Changing a minibinder against a DUF2147 protein

A tyrosine sits on a loop between two strands of the target, a DUF2147 domain-containing protein from Arundinibacter roseus, and several side chains of a 67-residue minibinder meet it there. All structures and outcomes here are computed, so each verdict on binding is a prediction from a modeled interface, not a measurement.

Target sequence: MKCLWSMLLLLATVTASAQTTSNDITGKWMAEDGSARFEIYKSGNEYRGKITWLKNPKGSKATDQRNPDKSLRNRPILGLEILTGLKYHPSENTWNGGRLYSPENGVYADASVTRVDINTIKIQGRKYGVAKTKTWKRYED

Starting binder: MKESYSSEEKARLIIRAFIKLEERQFREGRMSDEDALELMRRRFADVVFYLDDSDIEFDEEFFEILE

Folding the sequences together gives this model.
Amino acid sequence: MKCLWSMLLLLATVTASAQTTSNDITGKWMAEDGSARFEIYKSGNEYRGKITWLKNPKGSKATDQRNPDKSLRNRPILGLEILTGLKYHPSENTWNGGRLYSPENGVYADASVTRVDINTIKIQGRKYGVAKTKTWKRYED
Amino acid sequence: MKESYSSEEKARLIIRAFIKLEERQFREGRMSDEDALELMRRRFADVVFYLDDSDIEFDEEFFEILE
């Protein structure tokens, strides 16, 4: 009796840890400092993320003025897809191979995402061998 | 174990590495003033991208730039 109960508890904890799925990162996310909100969604064979809200959008920040491509500079920042091309890798439990864009800086970087738990993800941008990591928290309206 | 760097040390390393990358670009090619200015703008944007209050990690590729 006690051995079966202990094995059941161990199996439950293992299965809970192993229940990460490819849909774990979809949904509504907020920057940990509250500065912006995002939505991550599946689109075809990849995951994408867009800006859905900005705390203090100023006039000069309303469009993508810092983009290195001059033809993109008049596009709005709200609704902008800042994560593209992410693919789930079950063996690593990561969403990687994607592209991150920061309209605040006009910078593109290689993107990857890891799930810390159901309500917490870490977004990594990498360029020139330097990795920058931000934390996003899930939210519900 | 990873080396521990203060935020100021990380910023100085990033600035040094990007200066070295820019020096290589100037040495390797004939560059108009307009191209040089745009390259500098792009390098400054990369530096500013890393200088916010976020976790930064360096890999071997980065330290090869500093050599």

That tyrosine is the target's Y128. The binder's three helices all reach it or its neighbors, while a binder strand pairs with the target's backbone at A131 and T133. Every change is made in the binder and compared with the working design, the best so far.

1. What happens when Y50F removes a hydroxyl from helix 2? Prediction: the change is computed to be strongly favorable. Y50 hydrogen-bonds to the backbone of the target's K127 and V130 and packs against V130 and K132. F50 gives up those bonds but lies against K127, V130, A131 and K132, suggesting that close nonpolar packing matters more here. Y50F enters the working design.

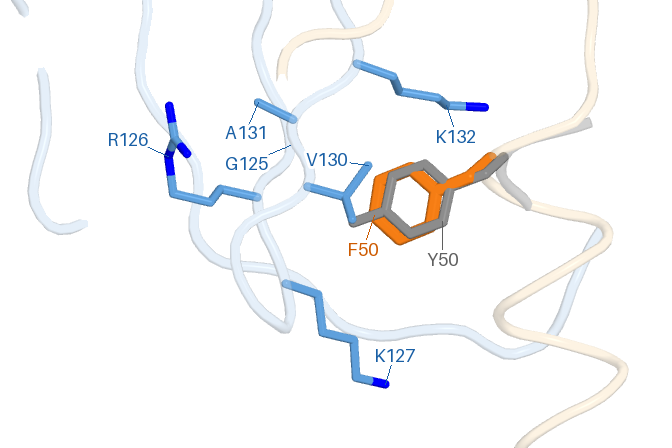
Y50F beside the target's K127, V130, A131 and K132, with the old side chain gray, the new one orange and target residues blue. In every panel, a dashed line is a polar contact in that particular model; the text counts only contacts that most of the models share.

2. How does D53S, in the loop after helix 2, compare? Prediction: it scores about level with the working design and is not kept. The salt bridge from D53 to the target's K134 gives way to contact between S53 and K132. The binder's D52 and S54 also lose their bonds to K134, so these polar links appear dispensable.

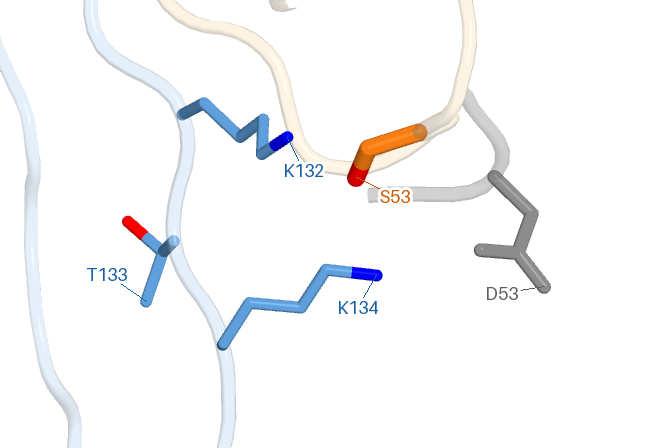
D53S with the target's K132, T133 and K134.

3. What does adding a hydroxyl in helix 1, with F18Y, do? Prediction: the variant is a poorer predicted binder. F18 rests against the target's Y128, whereas Y18 makes no lasting contact with the target. The polar tip may keep the ring from settling into place.

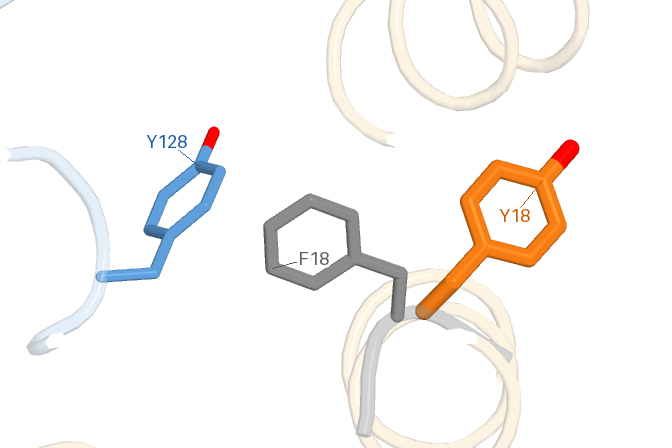
F18Y with the target's Y128.

4. What follows from F58S in the binder's strand? Prediction: it scores far below the working design. F58 covers the target's V130, while S58 offers only a backbone hydrogen bond to G129. The binder's I14 now touches V130, but its D52 loses salt bridges to K132 and K134. The new contacts apparently cannot replace a large nonpolar ring.

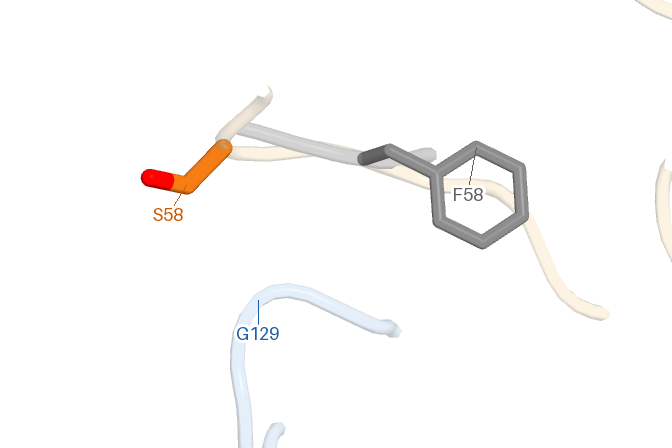
F58S near the target's G129, with the old binder laid onto the new pose.

5. How does the larger ring of F18W fare? Prediction: the change is computed to be unfavorable. W18 keeps contact with the target's Y128 and also reaches V130, but the binder's R43 loses its hydrogen bond to Y128 and I56 leaves K132. The added bulk may disturb neighboring contacts.

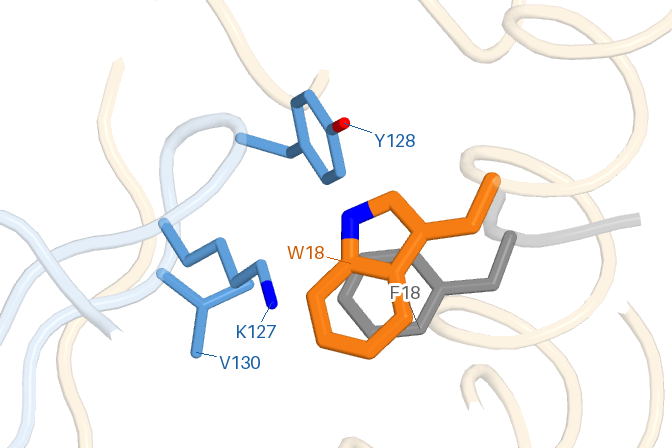
F18W with the target's K127, Y128 and V130, the old binder laid onto the new pose.

6. What if F49K puts a positive charge in helix 2? Prediction: it is predicted to destabilize the complex severely. F49 nestles against the target's S102, N105, V107 and K132, and its backbone hydrogen-bonds to K132. With lysine, no reliable bound arrangement emerges. Losing the ring is a likely cause, and a charge beside K132 may add to the cost.

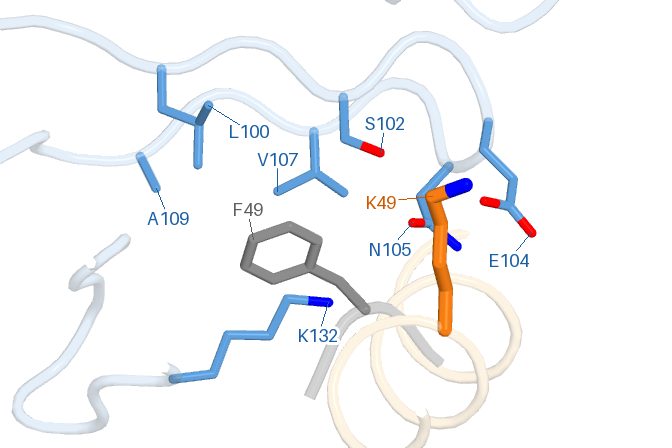
F49K laid onto the earlier design's pose, near the target's S102, N105, V107 and K132.

7. What is the effect of E61W in helix 3? Prediction: the predicted effect is negative. Like the glutamate, W61 touches the target's Y128 and G129, but the binder's I65 loses contact with Y128. The large ring perhaps crowds out its neighbor without reaching anything new.

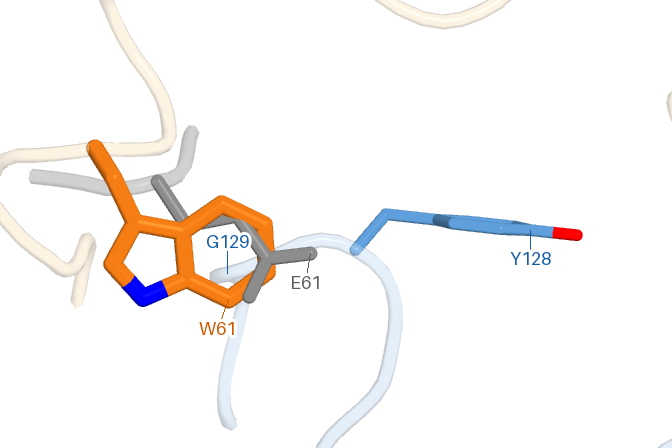
E61W with the target's Y128 and G129.

8. How does F49L, which keeps the position nonpolar, perform? Prediction: the variant is a much poorer predicted binder. The model cannot place it on the target with confidence. Leucine carries no charge, so the loss probably comes from removing the broad ring that spans the target's S102, N105, V107 and K132.

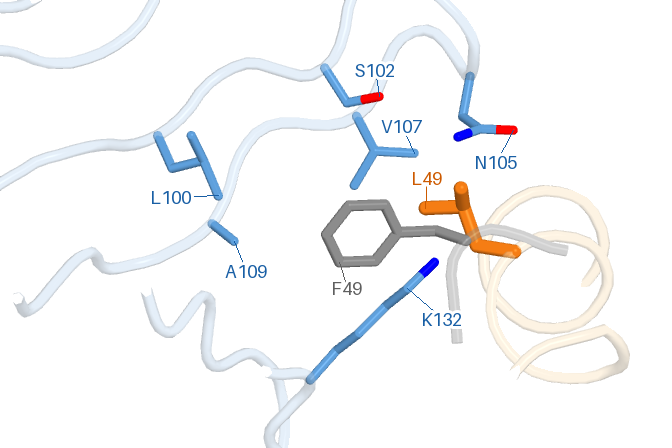
F49L with the target's S102, N105, V107 and K132.

9. What about a smaller, polar ring in the strand, with F58H? Prediction: the change is computed to be strongly unfavorable. H58 loses the target's V130 and finds no stable partner. The binder's E57 gains a salt bridge to R126, while D52 loses those to K132 and K134. As with serine, a polar side chain seems a poor cover for valine.

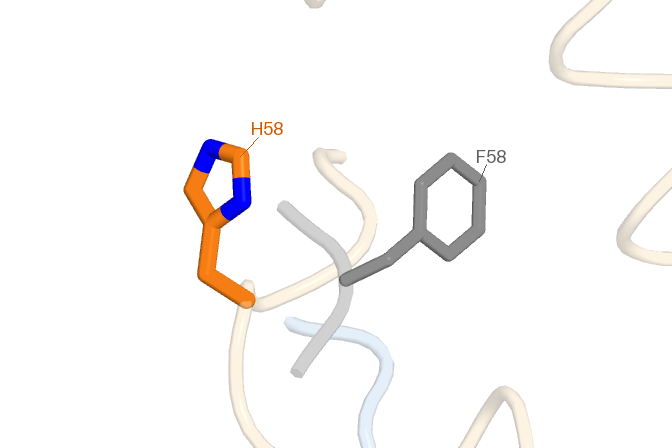
F58H with the old binder laid onto the new pose and no target residue near enough to draw.

10. Where does the short, branched side chain of F49V leave the design? Prediction: it scores far below the working design. Again the binding arrangement is uncertain, leaving no contacts to interpret. Together, lysine, leucine and valine suggest that the patch around the target's V107 needs the size and flat shape of phenylalanine.

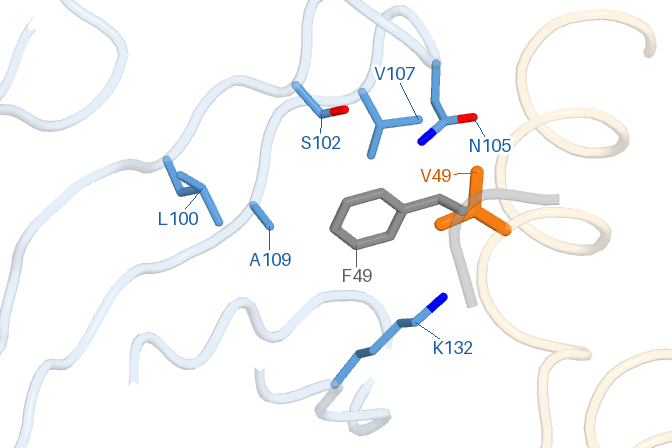
F49V with the target's S102, N105, V107 and K132.

11. What comes of trimming helix 3 with F62A? Prediction: it is predicted to destabilize the complex. F62 lies over the target's G129 and V130, but A62 only grazes G129. The binder's R43 also loses its hydrogen bond to Y128, and I65 its contact there. Glycine has no side chain, so a large ring probably helps fill the space above it.

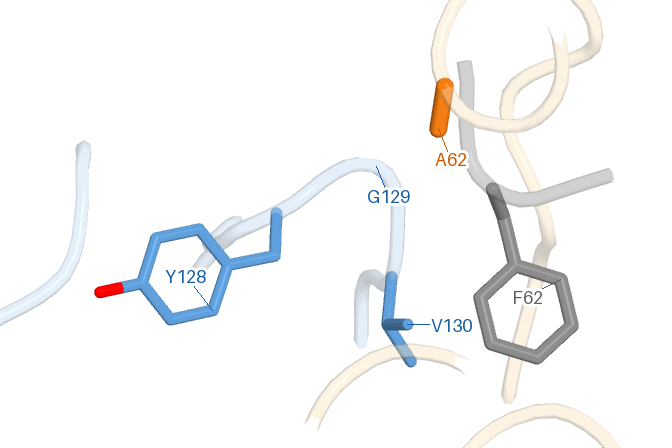
F62A with the target's Y128, G129 and V130.

12. How does I65M, near the binder's end, compare? Prediction: the variant is a poorer predicted binder. I65 sits against the target's Y128, which M65 hardly reaches. Both are nonpolar, but the stiffer, branched isoleucine may hold the contact better than flexible methionine.

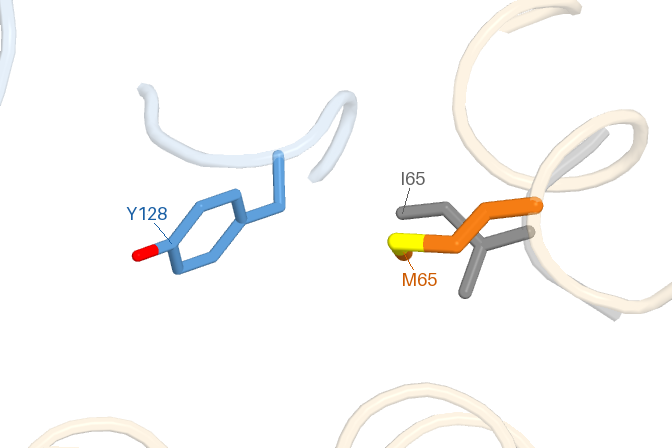
I65M with the target's Y128.

13. What happens when F50E brings an acid near the target's lysines? Prediction: the predicted effect is strongly negative. F50 packs against the target's K127, V130, A131 and K132, whereas the glutamate variant has no dependable placement. Despite the nearby positive charges, this spot seems to favor a nonpolar ring, consistent with phenylalanine outscoring tyrosine.

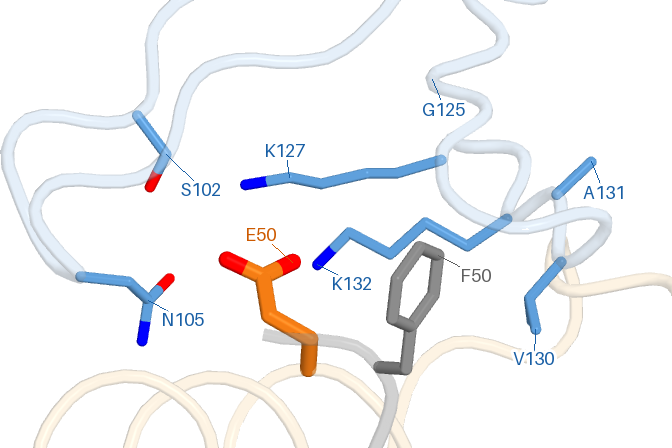
F50E laid onto the earlier design's pose, near the target's K127, V130, A131 and K132.

14. What does the shorter side chain of E61T do? Prediction: the change is computed to be roughly neutral and is not kept. E61 touches the target's Y128 and G129, while T61 merely brushes G129. The glutamate's contacts seem to add little, so the earlier cost of tryptophan more likely reflects bulk than lost charge.

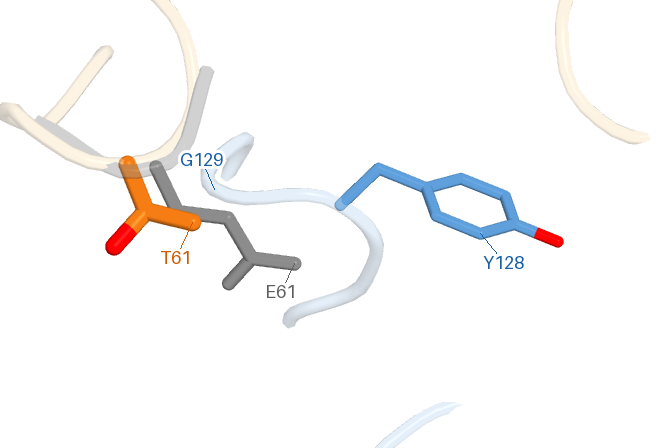
E61T with the target's Y128 and G129.

15. How does F18L, a nonpolar side chain without a ring, fare? Prediction: it scores below the working design. L18 still meets the target's Y128, and the binder's D46 gains a hydrogen bond to that tyrosine. However, the binder's F50 loses A131 and its D52 loses the salt bridge to K134. With tyrosine and tryptophan also scoring lower, position 18 appears to need a close match in shape and polarity.

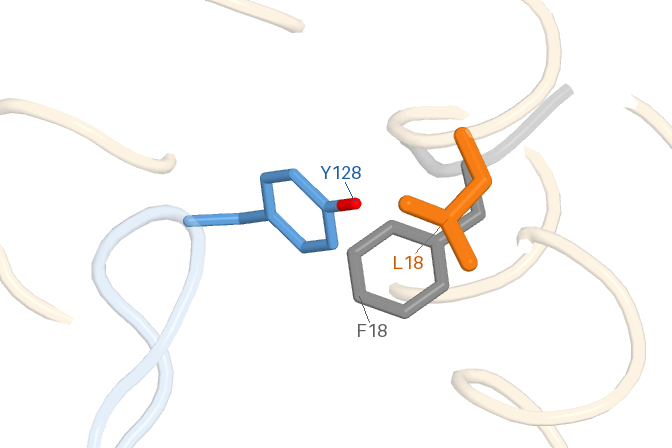
F18L with the target's Y128.

16. What results from E57S in the binder's strand? Prediction: the change is computed to be favorable. S57 keeps the backbone hydrogen bond that E57 makes with the target's A131. Elsewhere, the binder's F18 gains contact with V130, while R43 loses its hydrogen bond to Y128 and sits near the like-charged K127. These mixed shifts do not clearly explain the gain. E57S joins the working design.

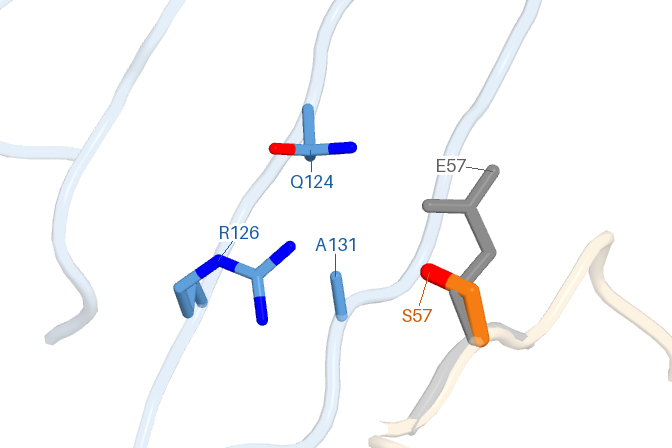
E57S with the target's Q124, R126 and A131.

The best design carries Y50F and E57S and is a much better predicted binder than the start.

Final binder: MKESYSSEEKARLIIRAFIKLEERQFREGRMSDEDALELMRRRFADVVFFLDDSDISFDEEFFEILE

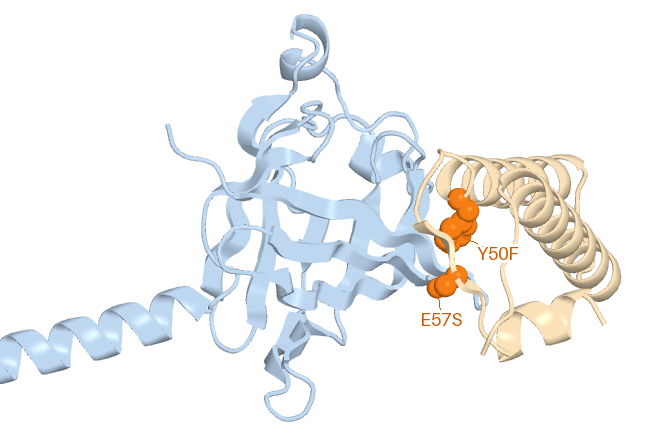
The final complex, with the target pale blue, the binder pale orange and the side chains that differ from the start as orange spheres.

For this target, the predictions favor nonpolar packing along the stretch from K127 to K132 and on the patch around V107. Phenylalanine is the best side chain tried at five binder positions: F49 against the target's S102, N105, V107 and K132; F50 against K127 and V130 through K132; F58 on V130; F62 over G129 and V130; and F18 against Y128 and V130. Isoleucine at binder position 65 adds cover for Y128.

Around this core, the binder's strand pairs with the target's backbone, with serine favored over glutamate at position 57. The binder's D46, D52 and D59 form salt bridges to the target's K127, K132 and K134, and R126 respectively, though these acids are never changed in a trial. Binder positions 53 and 61 tolerate a small polar residue.

The predictions most strongly disfavor replacing the ring at 49 or putting polar side chains at 50 and 58. They also weigh against added bulk at 18 and 61, a hydroxyl at 18, smaller side chains at 18 and 62, and methionine at 65.